# Designing a minibinder for a rice NAC domain

The target was the NAC domain-containing protein from Oryza sativa subsp. japonica.

Target sequence: MECGGALQLPPGFRFHPTDDELVMYYLCRKCGGLPLAAPVIAEVDLYKFNPWDLPERAMGGEKEWYFFSPRDRKYPNGQRPNRAAGTGYWKATGADKPVGSPRAVAIKKALVFYAGKPPKGVKTNWIMHEYRLADVDRSAAARKLSKSSHNALRVSIYFF

Starting minibinder: QEREERERRFREALEPLRPFLRQMQELYNRKYPDSSSDSEHQPNPKGRRKFQLYPVDESPPQPLEAGVVIFLTADDGDRFVLAIVDEEEEEQ

Backbone model:
């Protein structure tokens, strides 16, 4: 039973991990089945909601909110062209970018939400960065298994 | 010196964070009761686990299996890490 609301950071502080921190301390642990003792990143099925419904489901935030979402079984590499969600869809806005050096640990993708049905959707100010683990392994068995059960998401809104 | 100024800013940031540290500790203790001081069985002195705050550039001890690392950014740009560590008994 959940007794309280989400964690409340005091005024003047925010949860704002870097890309590397988000991947290494949160996404890798989540996908590896390691415990995350404090619930600082909520789990959500992203595609069931419009982005303006997401802030209330996060563990906190003002202009950016963090989630884990189950990985898409049909498009494990994030190649889905239009991703229906709520009453609109997310559309990728550029090339995938590596996270981590010298070898990528994860792949970052930027998307923008459009309200309505493709291809006639109206572009909104909601953006998402999706982080998925890169296919990096050290053995043949690990290489053949996609161990990523979840992606990490940073959802943001920006003004004109 | 730079080190003394950095320590002063850390202490000043710590005060407003103390209620949050208590909240995190209570949540952790509720989820993992064996880490509390409840020793109805034989006793233990077990190492206790607690949340502790560090400046981000002064690495905390290695994270524990059950540890959580929470990255915090203050309005002035200073960054901190909240991590679970074993509490050790002091000799004095």
């Amino acid at each position: 039973m959940e007794c309280g609301g989400a964690l409340q950071l005091p005024p003047g502080f925010r949860f704002h991990p870097t890309d590397d921190e988000l991947v290494m301390y949160y996404l890798c642990r989540k996908c590896g089945g390691l415990p995350l003792a404090a619930p600082v990143i909520a789990e959500v099925d992203l595609y069931k909601f419009n982005p303006w419904d997401l802030p209330e489901r996060a563990m906190g935030g003002e202009k950016e909110w963090y989630f884990f979402s189950p990985r898409d079984r049909k498009y494990p590499n994030g190649q889905r062209p239009n991703r229906a969600a709520g009453t609109g869809y997310w559309k990728a806005t550029g090339a995938d970018k590596p996270v981590g050096s010298p070898r990528a640990v994860a792949i970052k993708k930027a998307l923008v939400f459009y309200a309505g049905k493709p291809p006639k959707g109206v572009k909104t100010n909601w953006i998402m960065h999706e982080y998925r683990l890169a296919d990096v392994d050290r053995s043949a068995a690990a290489r053949k298994l996609s161990k990523s059960s979840h992606n990490a998401l940073r959802v943001s809104i920006y003004f004109f | 010196q730079e080190r003394e100024e950095r320590e002063r800013r850390f202490r000043e940031a710590l005060e407003p964070l103390r209620p949050f540290l208590r909240q995190m500790q209570e949540l952790y203790n509720r989820k993992y009761p064996d880490s509390s001081s409840d020793s109805e069985h034989q006793p233990n002195p077990k190492g206790r686990r607690k949340f502790q705050l560090y400046p981000v550039d002064e690495s905390p001890p290695q994270p524990l299996e059950a540890g959580v690392v929470i990255f915090l950014t203050a309005d002035d740009g200073d960054r901190f890490v909240l991590a679970i560590v074993d509490e050790e008994e002091e000799e004095q």

All structures and binding effects described here were computed, and none were measured.

Trial 1. Four binder mutations, Y to I at position 32, I to F at 70, F to Y at 71 and F to R at 80, were predicted to impair binding severely and were dropped. In the starting design, Y32 in a loop had touched target A37, and F80 in strand 3 had met target F13. In strand 2, I70 had contacted target V40, while F71 lay against target E21, Y25 and Y26. The variant had no reliable pose, leaving the cause open.

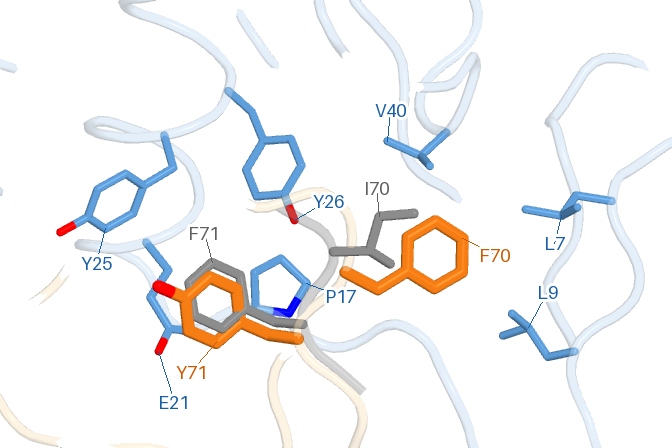
F to Y at 71 and I to F at 70 near target E21, Y25, Y26 and V40, with old side chains gray, new ones orange and target residues blue. Only one of the repeated predictions is pictured each time, with dashes for its possible hydrogen bonds; the description keeps to bonds found in a majority of the models.

Trial 2. P to A at position 16 and E to R at 65 were expected to enhance affinity, giving a new best design so far. In helix 1, P16 had only grazed target P10, whereas A16 rested on target F13, as did binder A13. Binder F71 gained a backbone hydrogen bond with target H16. Loop residue R65 made no lasting contact, so removing a helix-distorting proline seemed the likelier, though untested, explanation.

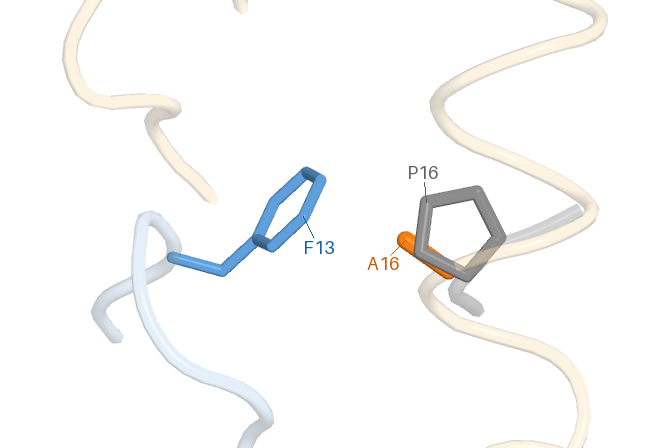
P to A at 16, with target F13.

Trial 3. With I to N at position 70 and F to L at 71, the design ranked far lower and was discarded. Binder I70 had covered target F15, A38 and V40, but polar N70 met Y26 instead. L71 merely brushed target R14, losing the ring's contacts and the H16 bond. Both changes probably left nonpolar surface poorly covered.

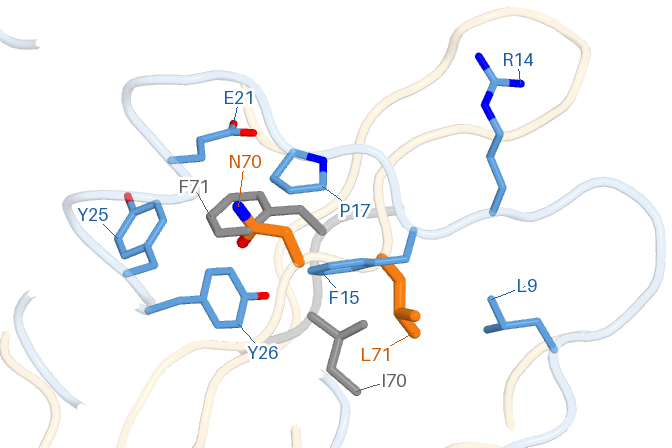
F to L at 71 and I to N at 70, with target F15, P17, Y25 and Y26.

Trial 4. K to F at position 31 and L to F at 72 were predicted to be strongly deleterious, and neither was kept. Binder position 31, in helix 1, lost its faint contact with target L36 and A37. F72 in strand 2 touched target L9 just as leucine had. Crowding was possible, but the contacts did not explain so large a drop.

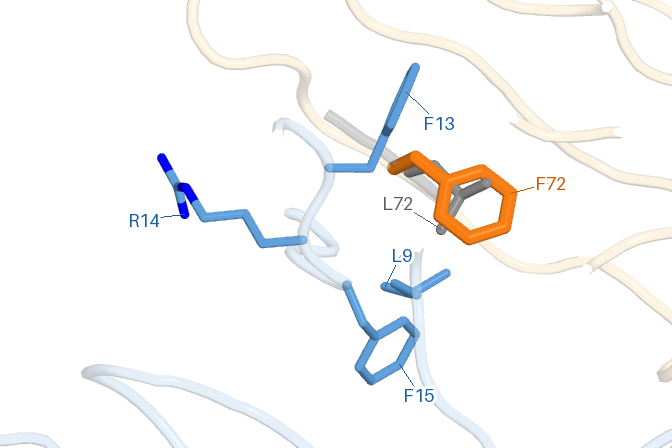
L to F at 72, with target L9, F13 and F15.

Trial 5. A to V at position 16, L to S at 17, F to Y at 20 and F to W at 71 were predicted to destabilize the complex greatly and were rejected. No dependable pose emerged. Serine may have been too small and polar to replace binder L17 against target P10 and F13, or tryptophan too bulky beside target Y25 and Y26.

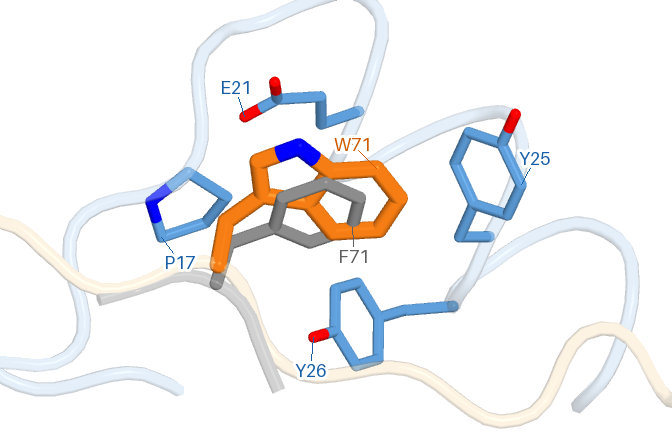
F to W at 71, with target P17, E21, Y25 and Y26.

Trial 6. G to W at position 67, V to P at 68 and I to M at 70 were predicted to improve binding, and all were carried forward. In the binder's loop, W67 hardly reached target R29, while position 68 shifted from target A37 to Y25. M70 kept target F15 and V40, and binder V69 took up A37. The gain may have reflected a better seating of this whole segment.

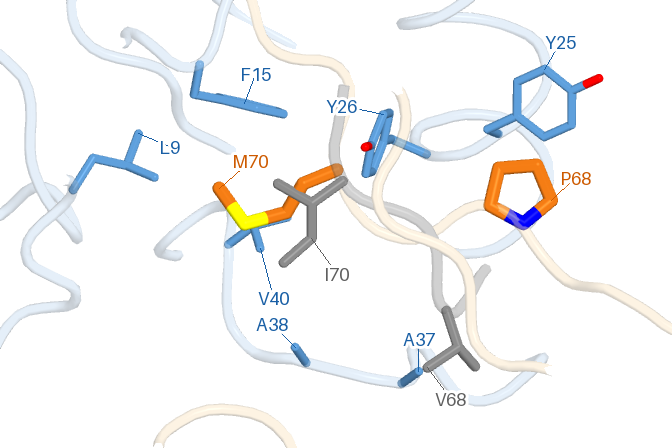
I to M at 70 and V to P at 68, with target F15, Y25, A37 and V40.

Trial 7. A sharp reduction in affinity was expected from K to Q at position 31, V to L at 69, F to V at 71 and D to E at 75, so none stayed. Binder L69 and E75 preserved their predecessors' contacts, and Q31 lost only a marginal one. V71, however, gave up packing against target P17, Y25 and Y26 and the bond to H16, which made the missing ring the main suspect.

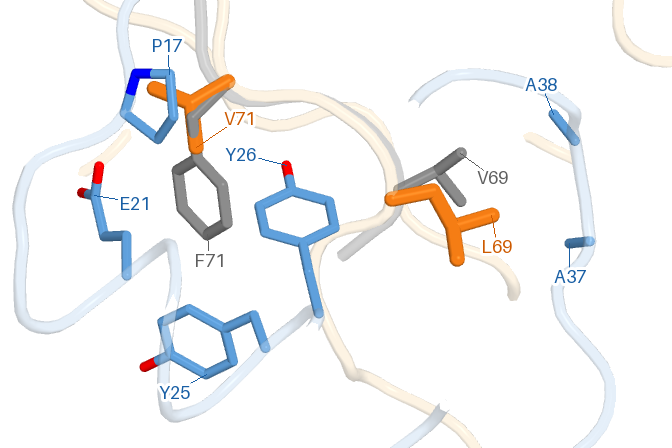
F to V at 71 and V to L at 69, with target P17, Y25, Y26 and A37.

Trial 8. The variant with A to D at position 13, A to V at 16, L to I at 27 and V to D at 69 ranked lower and was set aside. Binder D13 and V16 still met target F13, while I27 lost a faint contact with target L7. D69 kept its backbone bond to target Y26 but no longer touched A37. Charged groups probably suited these nonpolar surroundings poorly.

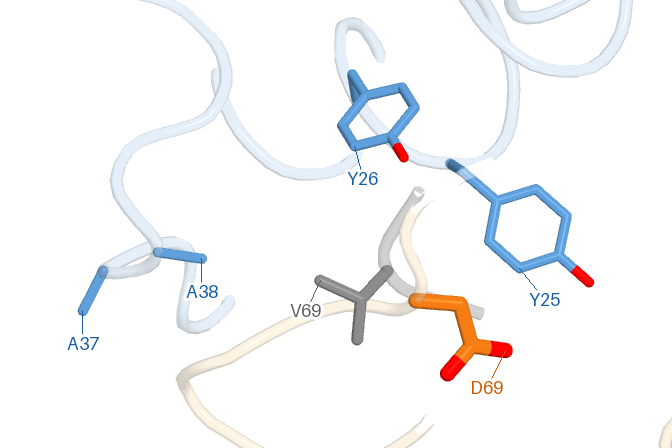
V to D at 69, with target Y25, Y26 and A37.

Trial 9. A to P at position 13, F to Q at 71, A to V at 74 and R to Q at 79 were predicted to impair binding heavily and were abandoned. The pose was uncertain. Besides removing the ring at 71, the changes took away binder R79 in strand 3, which had formed a salt bridge with target E21. Neutral glutamine could not supply that charge.

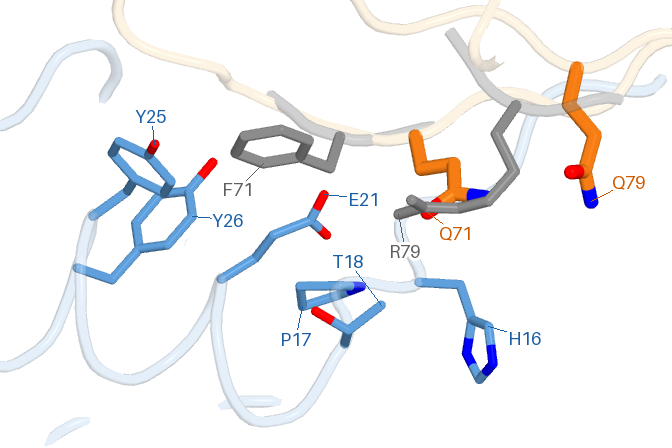
F to Q at 71 and R to Q at 79, with target H16, E21, Y25 and Y26.

Trial 10. Y to R at position 32 and F to L at 71 ranked far below the best design so far, which was retained. Binder Y32 had only skimmed target P35 and L36, so its loss looked minor. L71 reached target E21 and Y25 but lost packing against P17 and Y26 and the H16 bond, suggesting that hydrophobicity alone could not replace a flat ring.

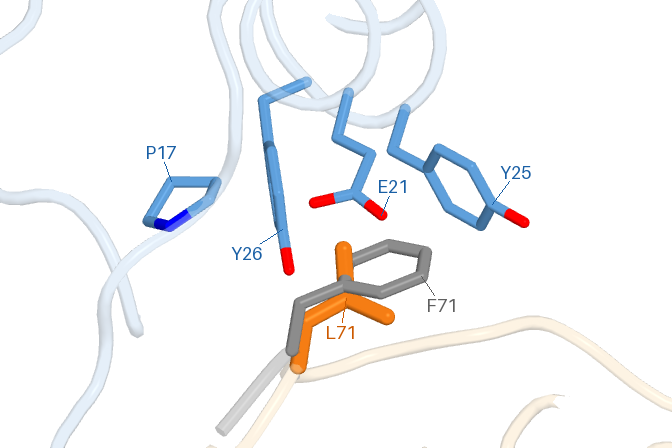
F to L at 71, with target P17, E21, Y25 and Y26.

Trial 11. Together, A to I at position 13, F to V at 71 and R to D at 79 were expected to reduce affinity greatly and were not adopted. No trustworthy pose was found. The ring at binder position 71 was again absent, and D79 would likely have repelled target E21, which arginine had attracted.

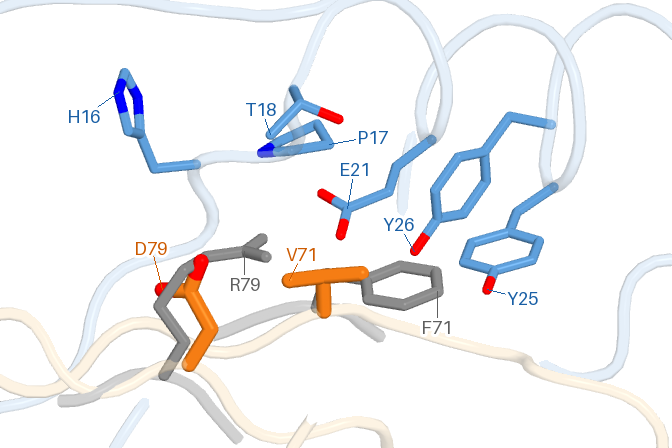
F to V at 71 and R to D at 79, with target H16, E21, Y25 and Y26.

Trial 12. F to Y at position 20, W to G at 67, M to H at 70 and A to P at 83 were predicted to stabilize the complex, and this became the best design so far. Binder H70 kept target F15 and V40, added A38 and hydrogen-bonded to Y26, although binder V69 lost its own bond to Y26. Y20 still lay along target L7, Q8 and L9, and G67 and P83 made little or no contact. Binder M24, L27 and Y28 gained contacts with target A37, P39 and P35, respectively. Histidine's blend of packing and polarity plausibly helped, but was not tested alone.

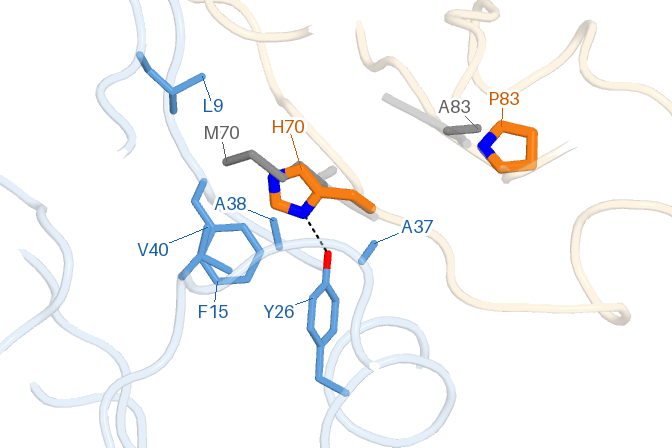
M to H at 70 and A to P at 83, with target F15, Y26, A38 and V40.

Trial 13. M to L at position 24, Y to N at 28, R to Q at 30 and G to F at 67 were predicted to be deleterious and were dropped. In helix 1, L24 lost target A37, and N28 traded packing against target P35 and A37 for a hydrogen bond to the A37 backbone. Binder positions 30 and 67 stayed peripheral. The new bond apparently did not repay the lost nonpolar contact.

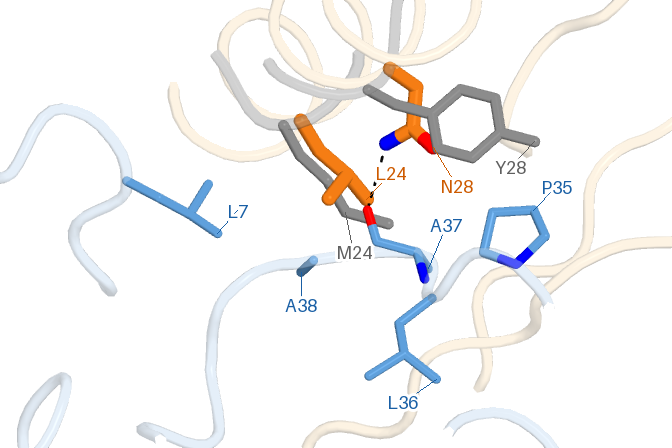
M to L at 24 and Y to N at 28, with target L7, P35, A37 and A38.

Trial 14. A large loss of affinity was predicted for V to L at position 69, H to V at 70, L to Y at 72 and R to S at 79, which were discarded. The variant could not be placed reliably. Binder V70 and S79 lacked the groups that had bonded to target Y26 and E21, and Y72 may have crowded target L9.

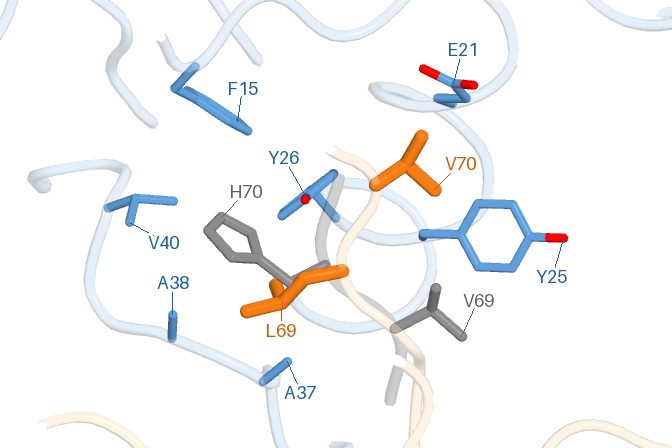
H to V at 70 and V to L at 69, overlaid on the earlier pose, with target F15, Y25, Y26 and V40.

Trial 15. F to Q at position 51, F to M at 71, A to V at 74 and D to K at 75 ranked much lower and were rejected. No convincing pose remained. Binder F51 in strand 1 had touched target A37, A74 had met target F13, and D75 had shared a backbone bond with target G12. Any of these could have mattered, though the result matched the earlier replacements of binder F71.

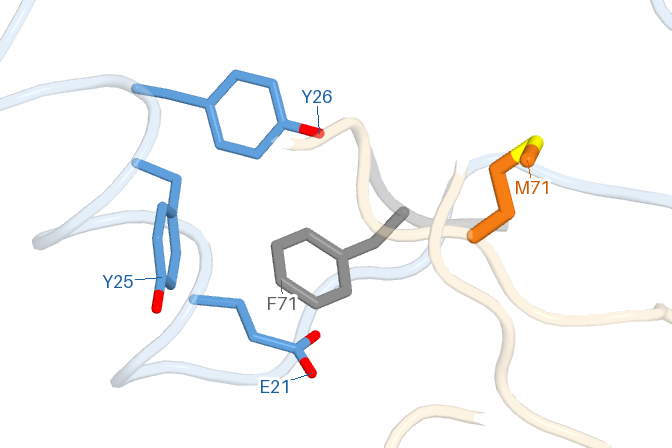
F to M at 71, overlaid on the earlier pose, with target E21, Y25 and Y26.

Trial 16. A to S at position 16 and H to F at 70 were predicted to destabilize the complex markedly, and neither was retained. Binder S16 still touched target F13. F70 kept target F15 but lost A38, V40 and the bond to Y26, while binder M24 and Y28 lost target A37. The larger ring, unable to hydrogen-bond, probably fitted poorly.

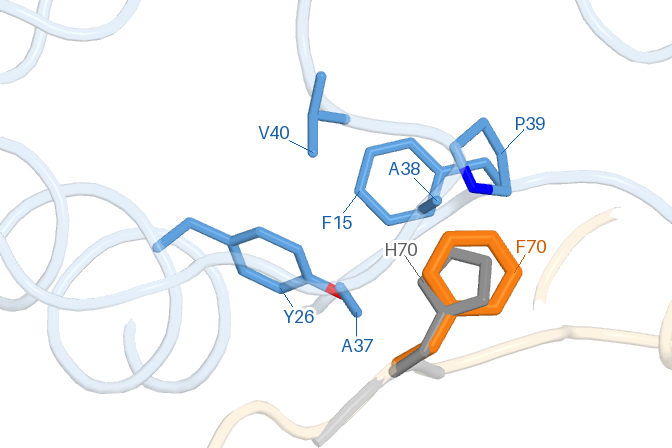
H to F at 70, with target F15, Y26, A38 and V40.

Trial 17. L to R at position 17, Y to V at 20 and R to M at 30 were expected to impair binding greatly and were set aside. The pose was again unreliable. Binder R17 would have brought charge against target P10 and F13, and the smaller V20 would probably have covered less of target L7 to L9. R30 had made no stable contact.

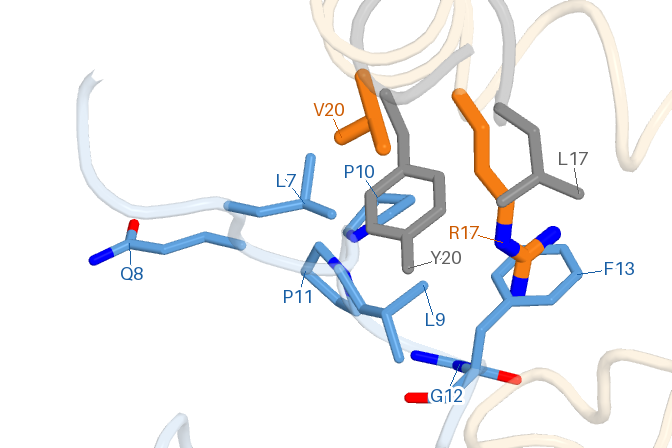
Y to V at 20 and L to R at 17, overlaid on the earlier pose, with target L7, L9, P10 and F13.

Trial 18. L to Q at position 27 and P to L at 61 were predicted to be roughly neutral, and the best design so far stood. Binder Q27 kept target L7 but lost P39, suggesting that the latter contact was dispensable. Loop position 61 had no persistent contact in either form.

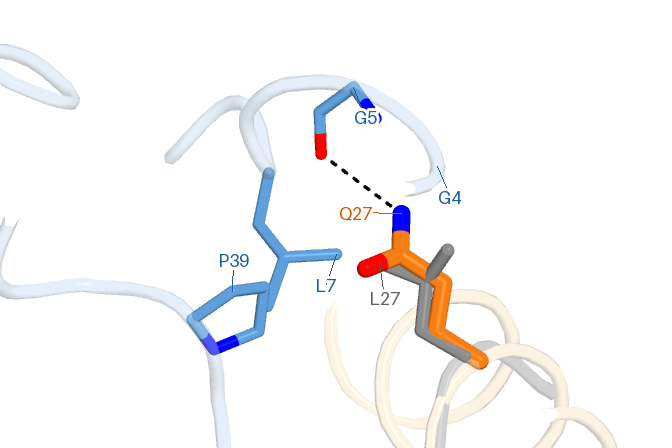
L to Q at 27, with target L7 and P39.

The best design overall came from trial 12 and included the changes surviving from trials 2 and 6. It ranked far higher than the start, with a confidently predicted interface.

Final sequence: QEREERERRFREALEALRPYLRQMQELYNRKYPDSSSDSEHQPNPKGRRKFQLYPVDESPPQPLRAGPVHFLTADDGDRFVLPIVDEEEEEQ

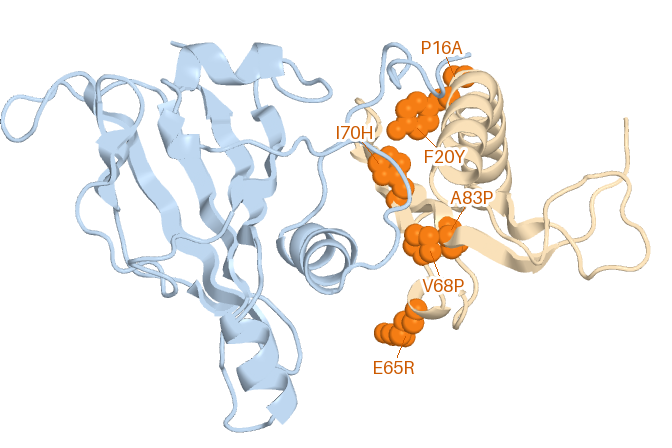
The final complex, with the target pale blue, the binder pale orange and side chains that differ from the start as orange spheres.

For this target, the predictions favored an interface centered on binder strand 2. Phenylalanine at 71 lay against target E21, Y25 and Y26, and every variant replacing it ranked far lower, although each carried other mutations. Position 70 accommodated isoleucine, methionine or histidine against target F15 and V40, with histidine also bonding to Y26. Leucine at 72 met target L9, the backbones of binder T73 and D75 paired with target R14 and G12, and arginine at 79 complemented target E21.

In helix 1, the predictions favored alanine at 16 and leucine at 17 by target F13, an aromatic ring at 20 along target L7 to L9, and methionine at 24 and tyrosine at 28 near target A37. With the caution that mutations came in groups, they argued against replacing binder F71 or R79, phenylalanine at 70, aromatic rings at 72, and charged side chains at 13, 17 or 69.